User: The target is a DUF6894 domain-containing protein from Rhizobium sp. P38BS-XIX: MRFFFHLHSDEIDDIDENGVNFPSLEAARLEACRSAREMIAELVLNDERIDGLAFEIVDEEGTSRATIRFRDLLRLE

The starting nanobody, numbered sequentially like the target, is: QVQLQESGGGLVQAGGSLRLSCAASGNILSIYKMGWYRQAPGKEREFVAAILYGGAADYADSVKGRFTISRDNAKNTVYLQMNSLKPEDTAVYYCASGGPGYWGQGTQVTVSS

Predicted starting complex, target first:
């Protein structure tokens, strides 16, 4: 199954026109979480904002199947 | 904005290997997905491979099993390992990023028989 990973921010949206094939939506969600965690690490190292960032996973029919907010991957009090 | 610099192209015999590199600089949000495209003389540019920030990758059917895309996020660099090269792989290879696309200048790969 092909899924598209759109990156949303407060300023702009970055639309994925190519997509990547995954065996399942769950596999795509895991990749979105991995991508987001690694990006969060780089954003922190570069003293940049994390809030307002999210991946949206969209299928080939254009249906939104999941949203991964970067802030939800942080363990904060 | 993103700047992309390809390197590693050259002349190689059929069956040989090359490794392309693409150094990216600029906004990390524009490089979470990166890819390689290629264009041979007289042909349209075609997709070769793409990789997401977390490492998931996809390939054109013509290169599956021979080419491997990878990335080093600490260096903002994407690689294309090209093995078992064929004359039909001869093209200018372009690194690309982002939705509407940022493109590098291209690096020539020539595979001789």
């Amino acid at each position: 199954m092909r899924f598209f990973f759109h990156l949303h921010s407060d300023e702009i949206d970055d639309i994925d026109e190519n997509g990547v094939n995954f065996p399942s939506l769950e596999a795509a969600r895991l990749e979105a979480c991995r991508s987001a965690r690694e990006m969060i690490a780089e954003l922190v190292l570069n003293d940049e904002r994390i809030d307002g960032l999210a991946f949206e996973i969209v299928d080939e029919e254009g249906t939104s199947r999941a949203t991964i907010r970067f802030r939800d991957l942080l363990r904060l009090e | 904005q993103v700047q992309l610099q390809e390197s590693g192209g050259g002349l190689v015999q059929a069956g040989g290997s090359l490794r392309l590199s693409c150094a990216a600089s600029g906004n990390i949000l524009s490089i979470y997905k990166m890819g390689w495209y290629r264009q041979a003389p007289g042909k349209e540019r075609e997709f070769v491979a793409a990789i997401l920030y977390g490492g998931a990758a996809d390939y054109a059917d013509s290169v599956k099993g021979r080419f491997t895309i990878s990335r080093d996020n600490a260096k903002n660099t994407v690689y294309l390992q090209m093995n078992s090269l064929k004359p039909e792989d001869t093209a200018v290879y372009y690194c690309a990023s982002g939705g509407p696309g940022y493109w590098g200048q291209g690096t020539q790969v020539t595979v001789s028989s």

Model: All structures and binding effects described here are computed predictions, not measurements.

User: After K33R, A56P and G98R, does the binder attach better?

Model: No, it is predicted to attach far less well, with no reliable pose. Binder A56 originally donates a backbone hydrogen bond to target E31, which proline cannot do, though either arginine may also contribute.

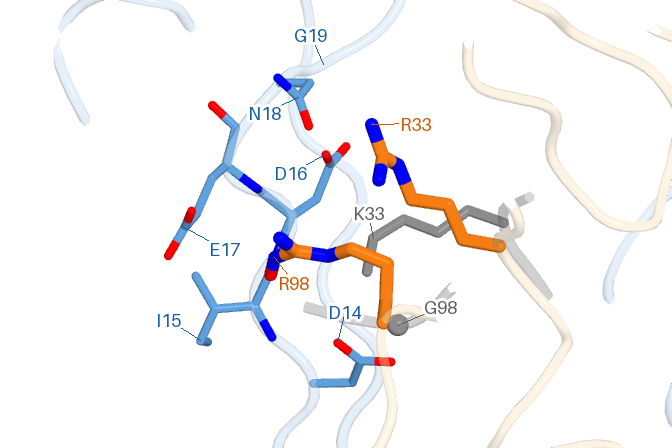
K33R and G98R near target D14, D16 and E17, with old side chains gray, new ones orange and target residues blue. Each close-up shows one of several predicted models, with close polar atoms joined by dashes; the text counts only contacts that most of the models share.

User: Should I worry that L29F might wreck binding?

Model: Yes, binding is predicted to worsen. In CDR1, phenylalanine lies against target L7 and L53 just as leucine does, so the contacts leave the decline unexplained.

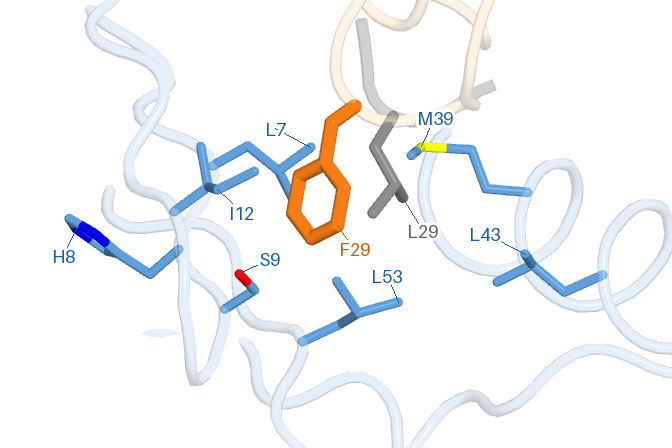
L29F beside target L7 and L53.

User: Compared with the best design so far, do I28L, Y32K and D58E improve binding?

Model: No, predicted binding declines. Binder K32 forms a salt bridge with target D14 but loses tyrosine's hydrogen bonds to the target's F5 and D14 backbone. Binder L28 no longer reaches target E42, while E58 keeps aspartate's contacts.

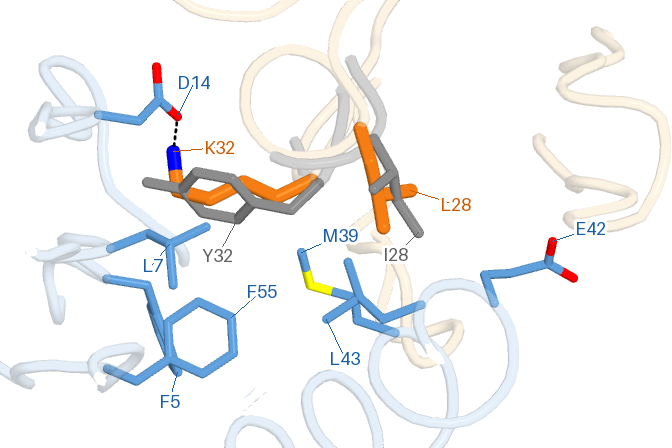
Y32K and I28L among target F5, D14, M39 and L43.

User: Would one expect a candidate with L29K, Y53T and A57L to bind less well?

Model: Yes, weaker binding is predicted. Binder K29 gains a salt bridge to target E11, and L57 remains peripheral. T53 hydrogen-bonds to target S35 but gives up tyrosine's packing along the helix at S35, E38 and M39, possibly a poor trade.

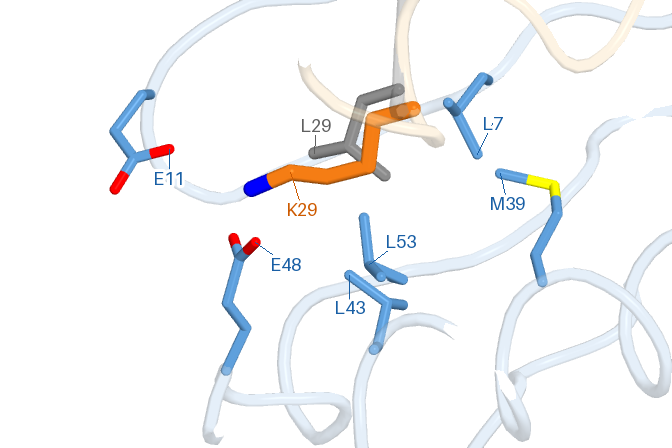
L29K near target L7, E11 and L53.

User: Is binding worse or better with I28S, Y32F and A56P?

Model: Far worse, the prediction says, and no pose is dependable. Serine shrinks the binder's hydrophobic contact with target M39 and L43, phenylalanine lacks Y32's hydroxyl, and proline again removes a backbone donor. Their effects cannot be separated.

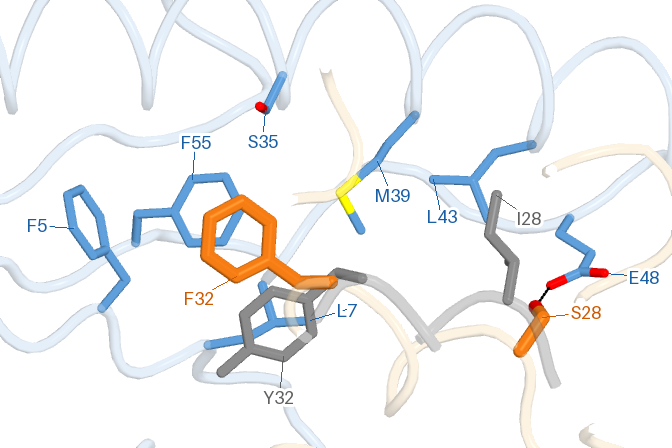
Y32F and I28S near target F5, M39 and L43.

User: Do I28Q, G54Q and A57M reduce affinity?

Model: Yes, predicted affinity falls sharply, and the binder has no convincing placement. Its G54 normally makes backbone hydrogen bonds to target E31, R34 and S35, perhaps leaving no room for glutamine. I28Q also makes a hydrophobic contact polar.

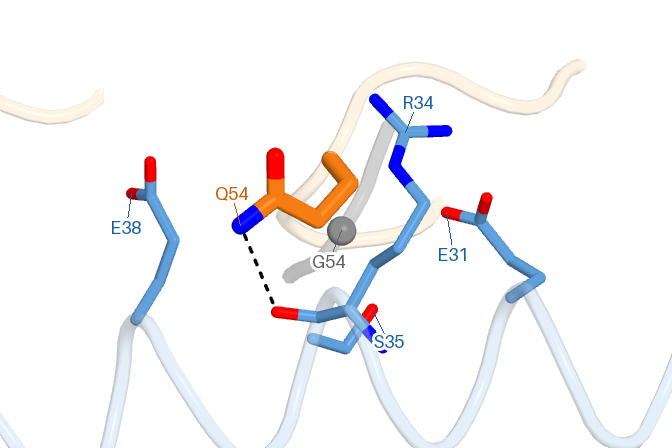
G54Q beside target E31, R34 and S35.

User: Does the binder attach better after L52V, Y53R and G98R?

Model: No, predicted attachment is much poorer, without a trustworthy pose. Valine may fall short of target F5, V20 and E31, which binder L52 touches, and arginine removes Y53's ring from the helix.

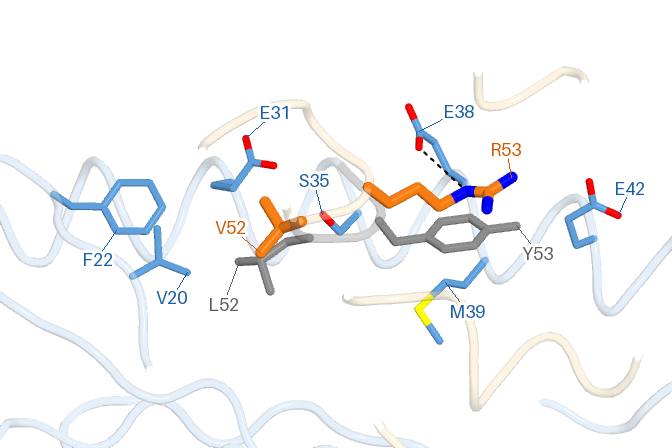
Y53R and L52V near target V20, E31 and M39.

User: Is L52Y a threat to binding?

Model: No, it is predicted to enhance it. In CDR2, tyrosine keeps leucine's contacts, extends to target F22 and D16, and hydrogen-bonds to D16. A large ring with a polar tip seems to suit this partly hydrophobic, partly acidic site. This becomes the best design so far.

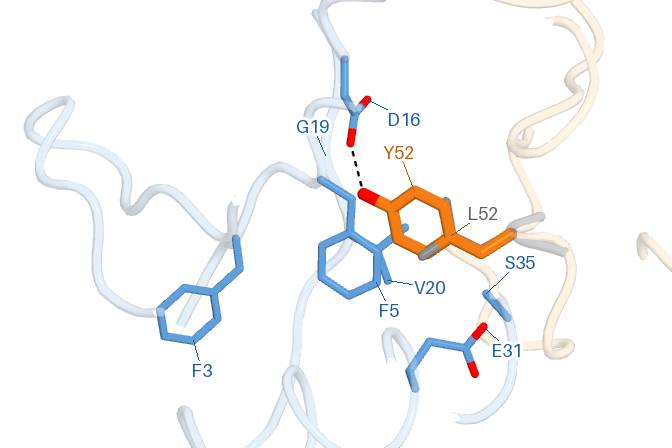
L52Y among target F5, D16, V20 and E31.

User: Does adding G55N improve on that design?

Model: No, modelled binding declines. Binder G55 makes a backbone hydrogen bond to target E31, whereas asparagine only grazes it. The loop may need glycine's flexibility.

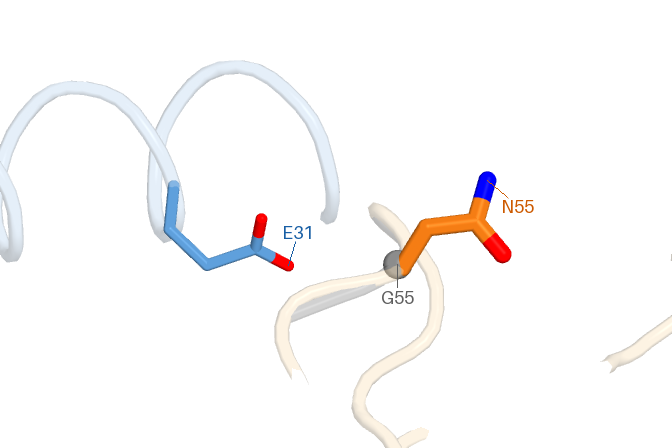
G55N beside target E31.

User: Is a candidate with Y52N, G98D and G99R predicted to bind less well?

Model: Yes, much weaker binding is predicted, in a different pose. Binder N52 leaves tyrosine's site for target E42. In CDR3, R99 forms a salt bridge with target D14, but D98 sits near target E38, where like charges may repel.

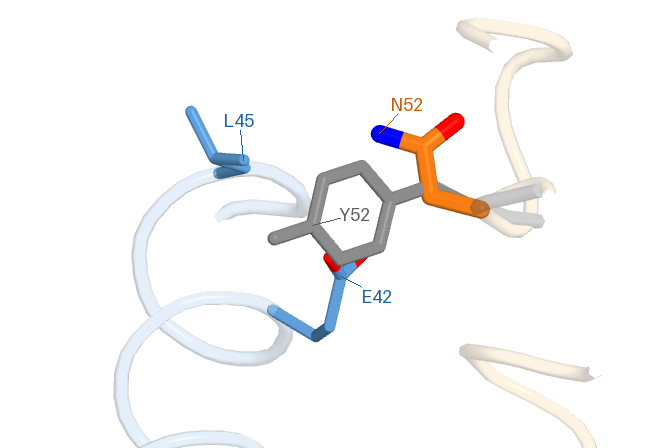
Y52N, with the old binder laid onto the new pose, near target E42 and L45.

User: Do S30Y, Y52R and D58G make binding worse or better?

Model: Much worse, as modelled. Binder Y30 reaches target I12, and R52 pairs with target D16 but loses the ring's contacts with F5, F22 and E31. G58 drops the salt bridge to target R2, and binder Y32 loses its bonds to the target backbone.

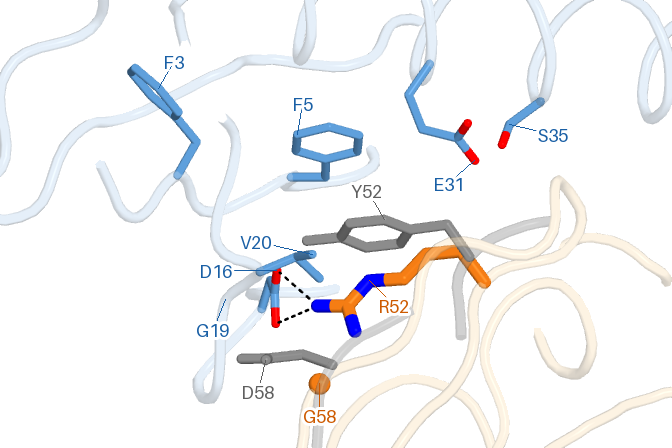
Y52R and D58G near target F5, D16 and V20.

User: Does G54W reduce affinity?

Model: Yes, predicted affinity drops steeply. Tryptophan rests on target F5, E31 and S35, but glycine's backbone hydrogen bonds vanish. Binder Y32 and Y52 also lose packing on target F5 and F22, respectively, suggesting that the bulk displaces its neighbors.

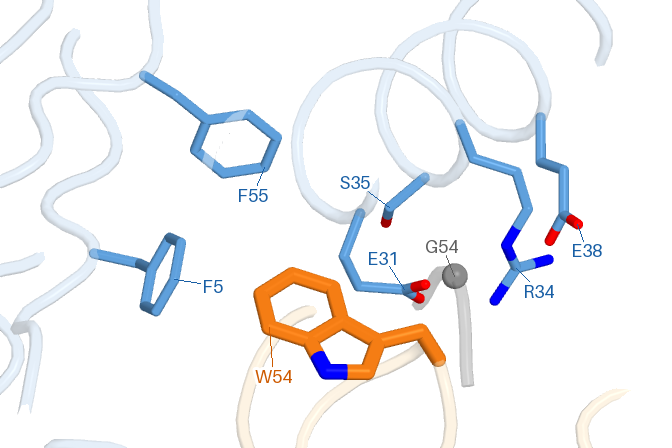
G54W against target F5, E31 and S35.

User: Does the binder attach better with Y32D, Y52I and G54W?

Model: No, far less well by prediction, with no credible pose. G54W is already damaging alone, and this candidate also removes both tyrosines that contact target F5.

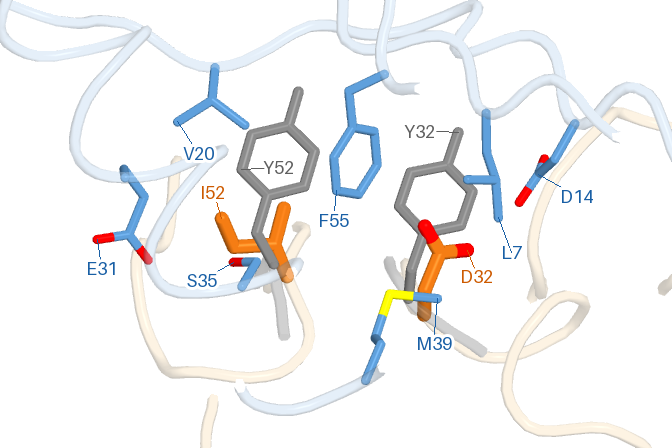
Y32D and Y52I near target L7, D14 and V20.

User: Should I be concerned about Y52F, G55P and P100R?

Model: Yes, binding is predicted to worsen greatly. Binder F52 keeps only target F5 and V20, and R100 touches target D14. Both P55 and neighboring G54 lack the earlier backbone bonds to target E31, so proline may distort the loop.

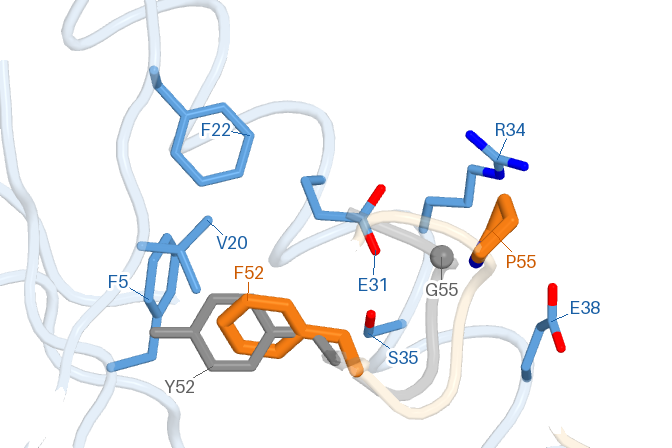
Y52F and G55P near target F5, V20 and E31.

User: Does A56R improve on the best design so far?

Model: No, predicted binding declines sharply. Alanine nestles against target F22 and E31, whereas arginine finds no stable contact and the pose changes. The space is probably too tight, despite E31's opposite charge.

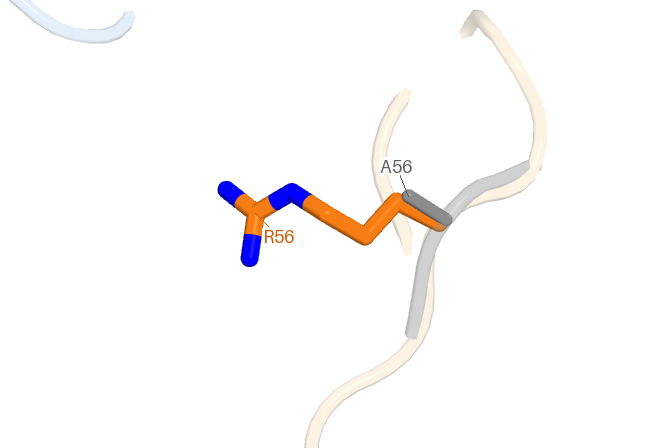
A56R, with the old binder laid onto the new pose and no target residue close enough to draw.

User: Would one expect D58G alone to weaken binding?

Model: No, comparable binding is expected. Glycine loses the salt bridge to target R2, the hydrogen bond to N21 and most contact with V20, so these appear dispensable. With no gain, the binder keeps D58.

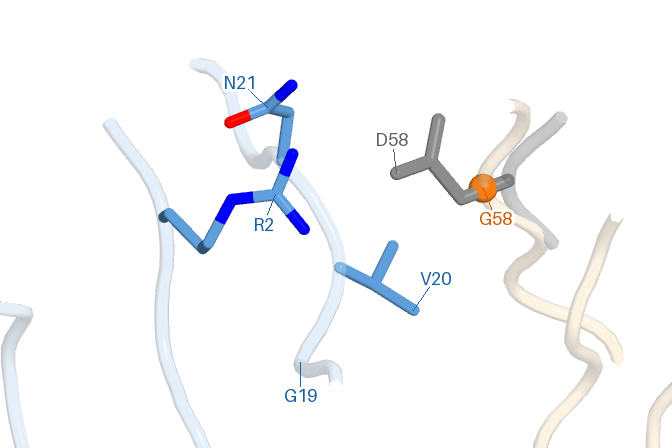
D58G near target R2, V20 and N21.

User: Is binding worse or better with Y32V, Y52S and Y53T?

Model: Predictions make it far worse, with no well-defined pose. Three binder rings give way to short side chains, which probably cannot cover the surface around target F5, V20 and M39.

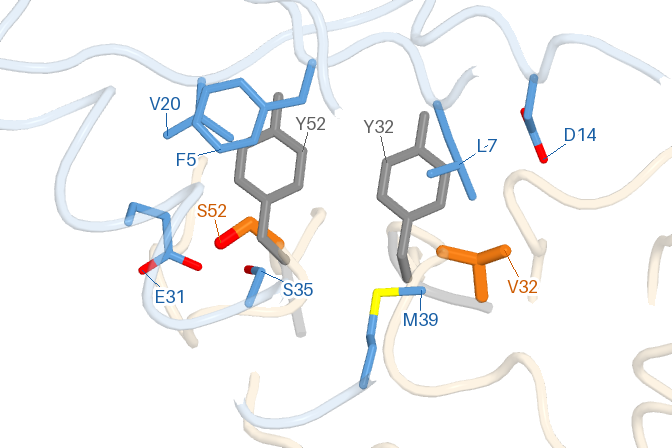
Y32V and Y52S, laid onto the earlier design's pose, near target F5, V20 and M39.

User: Do S30H, K33A and P100L reduce affinity?

Model: No, predicted affinity increases, and all three mutations are kept. Binder H30 hydrogen-bonds to target D14 and L100 packs against target E17, where serine and proline scarcely touch. A33 gives up lysine's salt bridge to target D16. Meanwhile, binder Y52 gains hydrogen bonds to the target's F3 and F5 backbone, and binder G98 gains one to E17's. No single mutation can be credited.

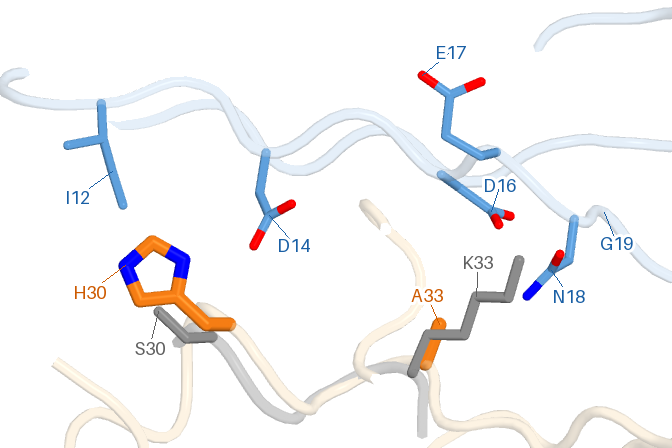
K33A and S30H near target D14, D16 and E17.

User: Which design is best overall?

Model: The one carrying S30H, K33A, L52Y and P100L, predicted to bind far better than the start and with a confidently modelled interface: QVQLQESGGGLVQAGGSLRLSCAASGNILHIYAMGWYRQAPGKEREFVAAIYYGGAADYADSVKGRFTISRDNAKNTVYLQMNSLKPEDTAVYYCASGGLGYWGQGTQVTVSS

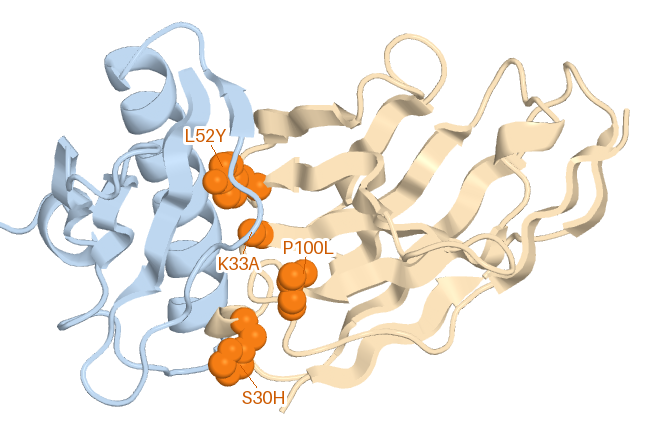
The final complex, with the target pale blue, the binder pale orange and the side chains that differ from the start as orange spheres.

User: What does this target want from a binder?

Model: The predictions favor tyrosines at binder positions 32 and 52, packing around target F5 and hydrogen-bonding to the target backbone. The evidence is clearest at 52, since 32 changes only alongside other mutations. They also favor keeping binder I28, L29 and Y53 over the hydrophobic patch formed by target L7, M39, L43 and L53.

Binder positions 54 to 56 appear to need small residues, glycine, glycine and alanine, whose backbones can bond to target E31. Along the target's acidic D14 to E17 loop, binder H30, A33 and L100 are favored as a set, while the salt bridge at binder position 58 seems optional.

The predictions argue against bulk or proline at 54 to 56, phenylalanine at 29, and trading the tyrosines' packing for charge pairs.